# Designing a minibinder for an alphaproteobacterial transcriptional regulator

This site on a transcriptional regulator from Alphaproteobacteria poses a mixed chemical problem. A strand offers backbone hydrogen bonds, while neighboring helices and loops present hydrophobic side chains among charged ones. A binder must cover the nonpolar surface without leaving buried polar groups unpaired.

The target sequence is: MENASYGQFCPVSMAAEVIGGRWTVLILREMLCGSTRFNDLRRGVPRMSPSLLSKRLKELEQSGVVQTAPTPSGVLEYRLTAAGEALRPVVMAIGGWGQAWIESQVSLRNLDPSLLMWDMRRHLRPEPLPPRRCMIQFLYPELPQARQAWWLVVDGGAVDLCSQARRDSSLCAICVMGGPQ

The starting minibinder, 93 residues long, is: MPRPITLRLEPAPAGPRPRNRLRVDVTIWVDGETHRFRVLVPFRSSDSGPPGIVLYDPKGKQILAARGGDFGVDPDDLERELRDDAEVVEVVR

Predicted structure:
Amino acid sequence: MENASYGQFCPVSMAAEVIGGRWTVLILREMLCGSTRFNDLRRGVPRMSPSLLSKRLKELEQSGVVQTAPTPSGVLEYRLTAAGEALRPVVMAIGGWGQAWIESQVSLRNLDPSLLMWDMRRHLRPEPLPPRRCMIQFLYPELPQARQAWWLVVDGGAVDLCSQARRDSSLCAICVMGGPQ
Amino acid sequence: MPRPITLRLEPAPAGPRPRNRLRVDVTIWVDGETHRFRVLVPFRSSDSGPPGIVLYDPKGKQILAARGGDFGVDPDDLERELRDDAEVVEVVR
């Protein structure tokens, strides 16, 4: 053991070496919500650079918290191990503490609803909607123009989130054109 | 034959808009019909919590319940928590 200053017999210190890096708890939150694909993880931590996300995922894999596996299509999935899933009550407790004790310093200029919208996509129930394409636009007129418009598109039971900045799916292309069809 | 979707939202109380609420204009487009709503949702403060929204179909079934940054919460539990906080300010045409 090279450095005893972190109390090598202190389980909190040992855990902090794994989950205490910047962004790491937010990555874990997104994975605990069920995201497994790199680009979905990016949407759950939207201010994080892709290179740093890749680095953090590799560190979590080396720590035994995350495992990676290719799907049959060759797309890489990142999944929580049993040790990673055991962090669920810890991340929930962090969120509870933050909700109870931390006042937001976010101004309207700096507010980014992308995480709220990503969570909305995750929780939208398509079953009550008609079996045809539905589009739900969310417009935040108090925000800068680049962050004002967001769409949830429901088609064939699939739900996708589109924004002015994302045009990489056929559903998102329709949203950019400003209407159904 | 598909049914129109109508947001069922609760009227907002009269009074000045709280500084910790975010205005959201919601438009639903189904089969060429458009419905527009203006919703105030709380966003993070010491007493109001993170922003959240609940949407219902015309029969009262939950279409959506979400709160930014929340996780591990059953959407039905979240709906119960949010339903008294969700507000409709007006229907905008």

All structures and binding effects here are inferred by computation, not observed. Mutations always refer to the binder, and each design is made from and compared with the current lead, initially the starting minibinder.

## 1. R17M, I28R, P51D

Binder Arg17 forms a salt bridge with target Glu142, Ile28 rests against target Ile136, and Pro51 grazes target Leu116. Mutating all three gives a design that greatly underperforms in silico. No reliable complex emerges, so explanations are tentative: losing an ion pair and charging a hydrophobic contact could both hurt.

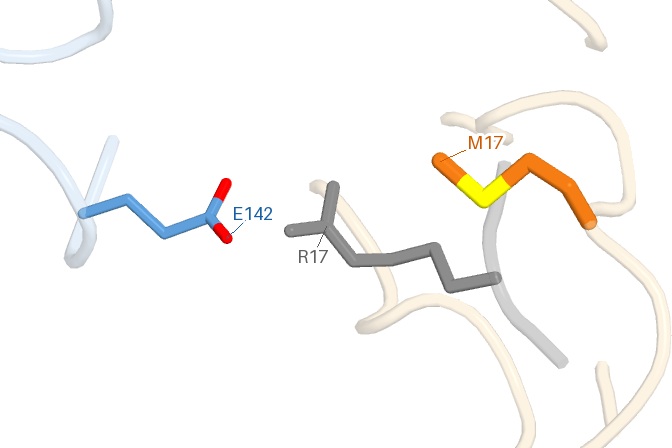
R17M overlaid on the earlier pose near target Glu142, with the old side chain gray, the new one orange and target residues blue. In every panel, a dashed line is a polar contact in that particular model; the description keeps to bonds found in a majority of the models.

## 2. L22I, F71S, G72F

Binder Leu22 touches target Leu111 and Tyr140, Phe71 covers target Arg29, Cys33, Val91 and Met92, and Gly72 has no stable partner. This design outperforms the start in silico and becomes the current lead.

Binder Phe72 takes over the aromatic ring's patch and adds target Leu32, while Ser71 hydrogen-bonds to target Asp119. Binder Ile22 additionally reaches target Leu108 and Leu143. Broader hydrophobic coverage probably helps, though no mutation is isolated.

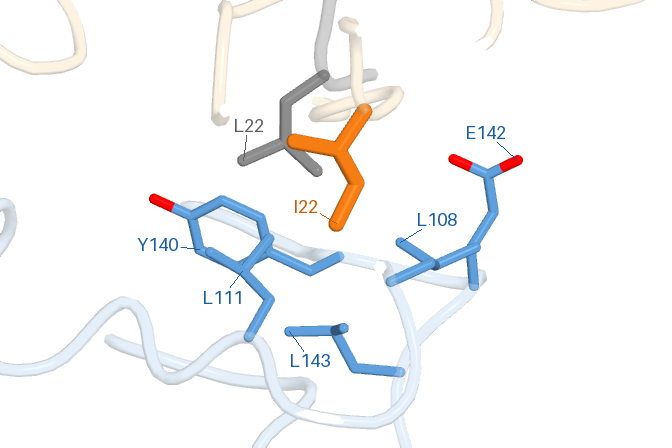
L22I among target Leu108, Leu111, Tyr140 and Leu143.

## 3. I53L, Q62L

Binder Ile53 lies against target Met120, and Gln62 brushes target Arg125 and Pro128. In silico, the two leucines outperform the current lead, and both are carried forward. Their partners are unchanged and binder Ala65 loses a backbone hydrogen bond to target His123, so the contacts do not explain the gain.

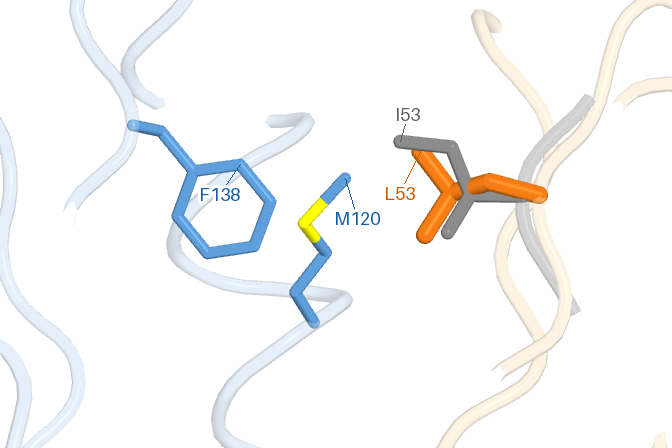
I53L beside target Met120 and Phe138.

## 4. R36A, L62F

Binder Arg36 makes no lasting target contact, while Leu62 skims target Arg125 and Pro128. The design underperforms in silico and is dropped. Binder Phe62 settles against target Arg125, but Phe43 loses target Leu108 and Ile63 loses target Leu124. The ring may disturb nearby packing.

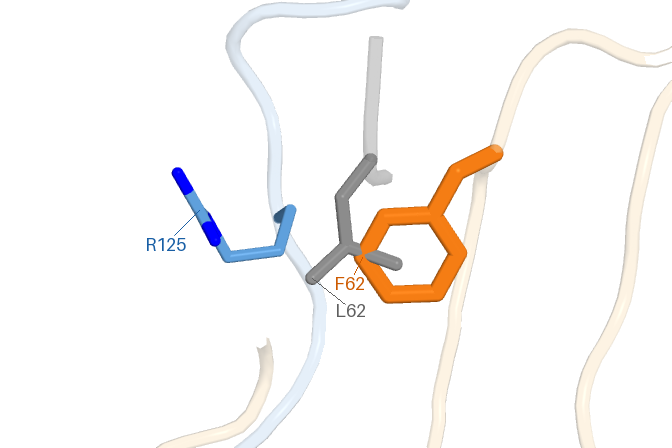
L62F next to target Arg125.

## 5. L55Q, P58F, R67K

Binder Leu55 and Arg67 lightly touch target Ile136 and Leu116, respectively; Pro58 has no regular partner. The result underperforms in silico by a wide margin. Both light contacts vanish, binder Phe58 only grazes target Pro128, and the binder shifts, losing contacts with target Met120 and Leu124. These peripheral residues may help position the interface.

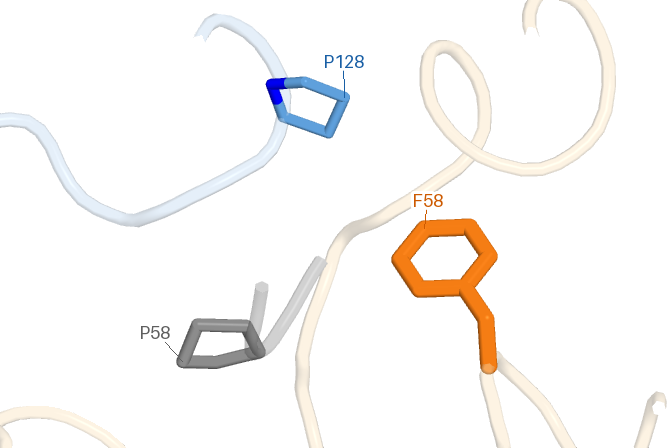
P58F near target Pro128, with the old binder overlaid on the new pose.

## 6. I22L, V54A, L62Q

Binder Ile22 contacts target Leu108, Leu111, Tyr140 and Leu143, Leu62 brushes target Arg125 and Pro128, and Val54 lacks a stable partner. This combination underperforms the current lead in silico. Binder Gln62 gains a backbone hydrogen bond to target Arg125, but Leu22 misses target Leu108 and the pose moves. Isoleucine's branching may fit this patch better.

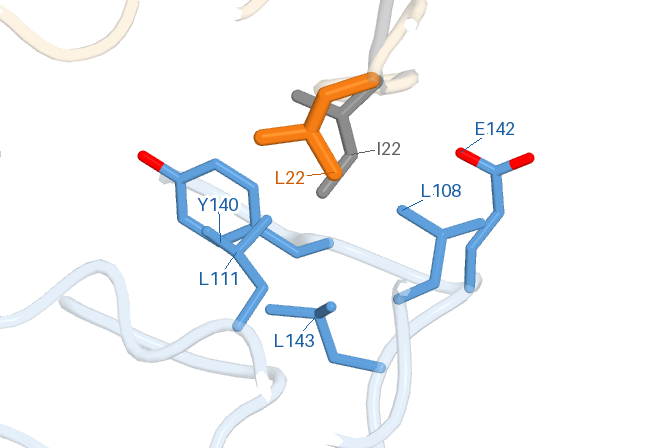
I22L among target Leu108, Leu111, Tyr140 and Leu143.

## 7. I22M, I63M, F72E

Binder Ile22 and Phe72 occupy their hydrophobic patches, while Ile63 contacts target Leu124, Pro128 and Leu129 and pairs with the backbone of target Arg125. In silico, the design underperforms severely.

The pose changes: binder Glu72 disengages, Met63 keeps only glancing contacts, and Met22 loses target Leu143. A carboxylate probably suits the ring's largely nonpolar patch poorly, although the methionines may share the blame.

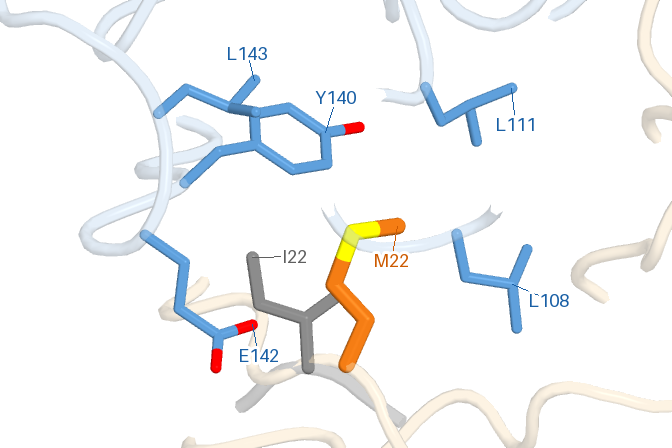
I22M among target Leu108, Leu111, Tyr140 and Leu143.

## 8. V30E, R44I

Binder Val30, at the end of the pairing strand, sits against target Pro130 and Cys134; Arg44 has no consistent partner. The pair of mutations greatly underperforms in silico. Binder Glu30 loses target Cys134, and Ile44 merely brushes target Val106. Stripping water from a charge in valine's place is a plausible cost.

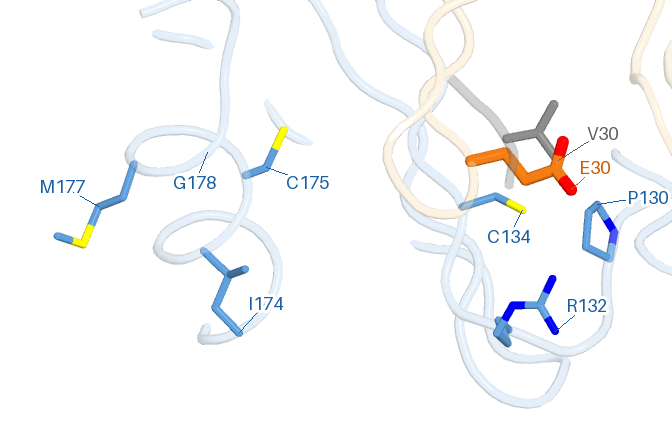
V30E near target Pro130, Arg132 and Cys134.

## 9. P4I, H35R, S45P

Binder Pro4 and His35 lack stable target contacts, and Ser45 grazes target Gln99. This design underperforms heavily in silico, leaving design 3 as the current lead. The binder repositions, with its Pro45 skimming target Ser104. Such sparse contacts explain little, though proline may restrict the loop.

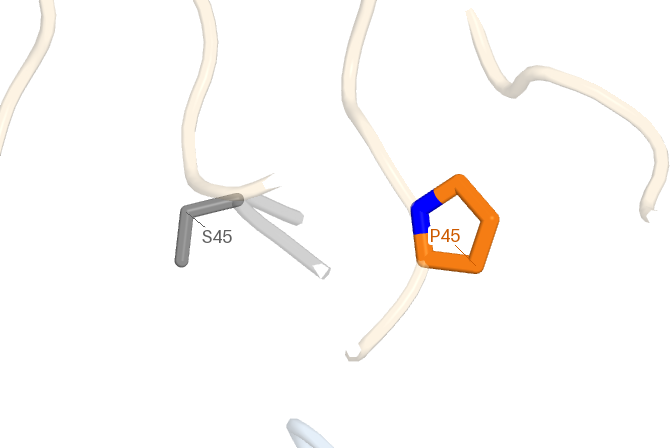
S45P, with the old binder overlaid on the new pose.

## 10. V26I, P50F, A66Q

Binder Val26 touches target Phe138, Ala66 touches target Met120, and Pro50 has no lasting partner. The design greatly outperforms the current lead in silico and replaces it.

Binder Phe50 now covers target Leu116 and Met120. Binder Gln66 lies against target Asp119 and Met120 and hydrogen-bonds to target His123, while Ile26 retains target Phe138. Together, the mutations probably succeed by matching both the nonpolar and polar groups of one target helix.

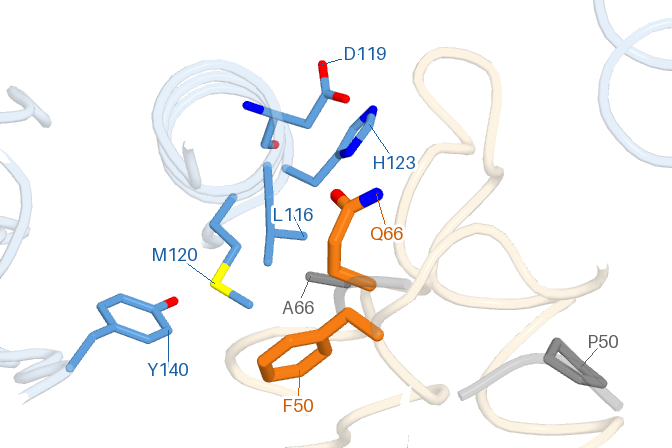
A66Q and P50F with target Leu116, Asp119, Met120 and His123.

## 11. V30I, D31T

Binder Val30 contacts target Pro130 and Cys134, and Asp31 shares that proline. In silico, the new design underperforms by a large margin. Binder Ile30 keeps both partners and Thr31 hydrogen-bonds to the backbone of target Arg133, but Ile63 loses target Leu124. Extra bulk, or lost negative charge near target Arg132, may be responsible.

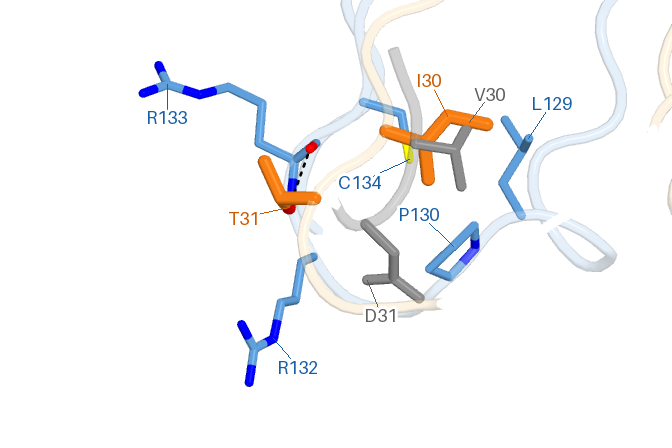
V30I and D31T beside target Pro130, Arg132, Arg133 and Cys134.

## 12. D25F, I26K

Binder Asp25 pairs backbone to backbone with target Leu139, and Ile26 rests on target Phe138. The design underperforms in silico and is set aside. Neither new residue holds a contact, and the binder shifts so that its Leu7 meets target Phe138. Lysine's charge may resist burial there, disrupting strand pairing.

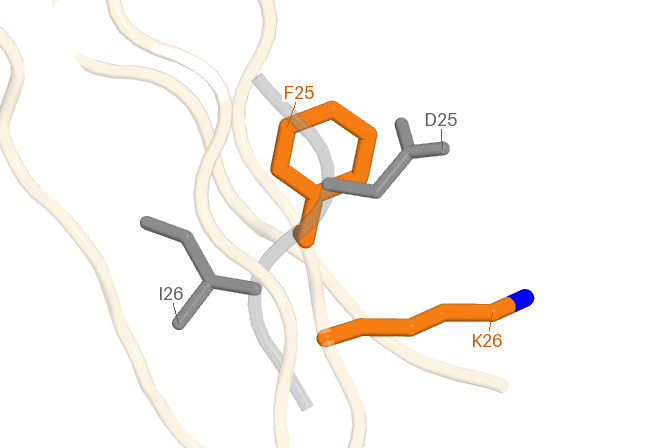
D25F and I26K, with the old binder overlaid on the new pose.

## 13. S45R, V91E

Binder Ser45 now grazes target Ser104, while the binder's own Val91 has no stable partner. Outperforming design 10 in silico, this design becomes the current lead. Binder Arg45 lightly touches target Gln99, Ile102 and Ser104, Ile22 gains target Glu142, and binder Glu91 stays unengaged. These small changes do not clearly explain the improvement.

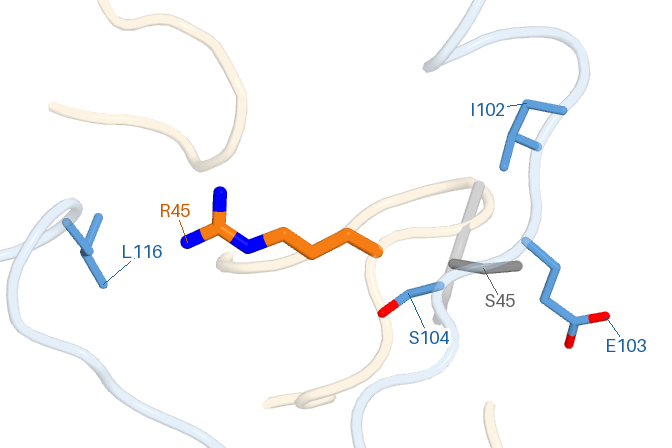
S45R near target Ile102, Glu103 and Ser104.

## 14. D57V, K61I, Q66M

Binder Asp57 and Lys61 both touch target Pro128, and Gln66 engages target Asp119, Met120 and His123. The hydrophobic replacements underperform drastically in silico, yielding no dependable complex. Methionine cannot reproduce glutamine's hydrogen bond, and removing two charges may alter the binder's loop, but neither cause is established.

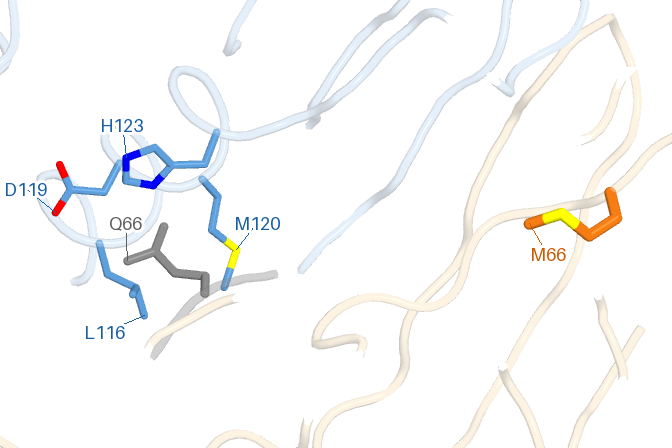
Q66M overlaid on the earlier pose near target Asp119, Met120 and His123.

## 15. V24L, D47Q, L62D

Binder Val24 contacts target Tyr140, Asp47 grazes target Gln99, and Leu62 skims target Arg125 and Pro128. This combination greatly underperforms in silico. Binder Leu24 adds target Phe138 and Asp62 forms a salt bridge with target Arg125, yet Ser71 loses its hydrogen bonds to target Asp119 and His123. Losses along that helix may outweigh the local gains.

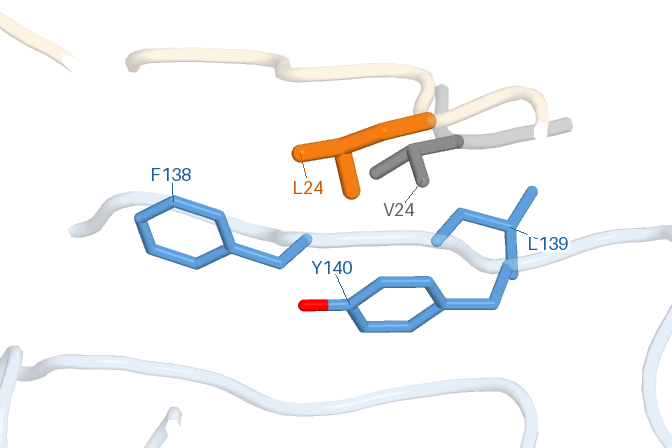
V24L beside target Phe138, Leu139 and Tyr140.

## 16. I28F, L55A

Binder Ile28 rests against target Ile136, which binder Leu55 only brushes. The design roughly matches the current lead in silico and is not adopted. Binder Phe28 keeps the same partner, suggesting that this position tolerates a larger hydrophobic group.

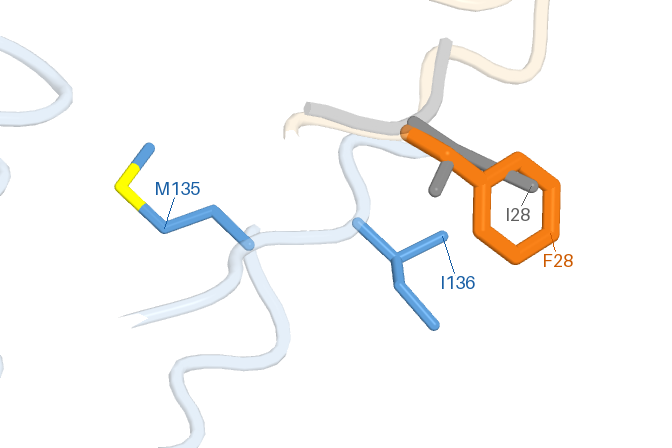
I28F beside target Met135 and Ile136.

## 17. R45K, L64N, F72V

Binder Arg45 lightly touches the target around its Ser104, Leu64 contacts target Met120, His123 and Leu124, and Phe72 covers the patch around target Cys33. In silico, the design underperforms sharply and is discarded.

Binder Lys45 gains a backbone hydrogen bond with target Ser104, but Asn64 retains only target Leu124, and Val72 scarcely reaches target Cys33. Reduced hydrophobic coverage is the likely cost.

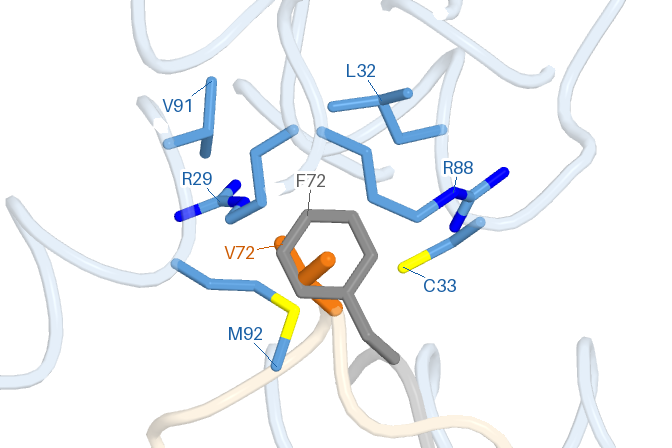
F72V facing target Arg29, Leu32, Cys33, Val91 and Met92.

## What the target wants from a binder

Design 13 is the overall best, greatly outperforming the start in silico with a confidently predicted interface. It carries L22I, V26I, S45R, P50F, I53L, Q62L, A66Q, F71S, G72F and V91E.

Its sequence is: MPRPITLRLEPAPAGPRPRNRIRVDITIWVDGETHRFRVLVPFRRSDSGFPGLVLYDPKGKLILAQRGGDSFVDPDDLERELRDDAEVVEEVR

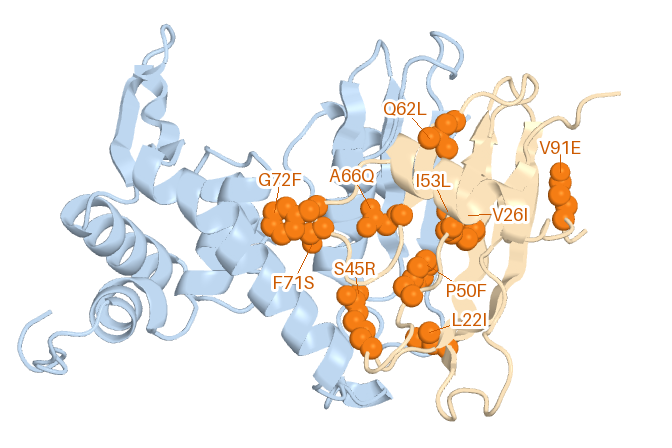
The final complex, with the target pale blue, the binder pale orange and side chains that differ from the start as orange spheres.

Because mutations come in groups, individual preferences remain inferences. The predictions favor a binder strand whose positions 25, 27 and 29 pair with the backbones of target Leu139, Gln137 and Met135. Along it, they favor isoleucine at 22 and 26, isoleucine or phenylalanine at 28, and valine at 30, followed by Asp31 near target Arg132.

Against the target's helices, they favor large hydrophobic groups: binder Phe72 in the patch around target Cys33, and binder Phe50 and Leu64 on target Met120. Binder Ile63 holds the adjoining target loop, while binder Gln66 and Ser71 supply hydrogen bonds to target His123 and Asp119.

The predictions disfavor designs that put charges at binder positions 26, 28, 30 or 72, shrink Phe72, or make Leu64 polar. They also caution against gaining one local contact at the expense of packing and hydrogen bonds elsewhere.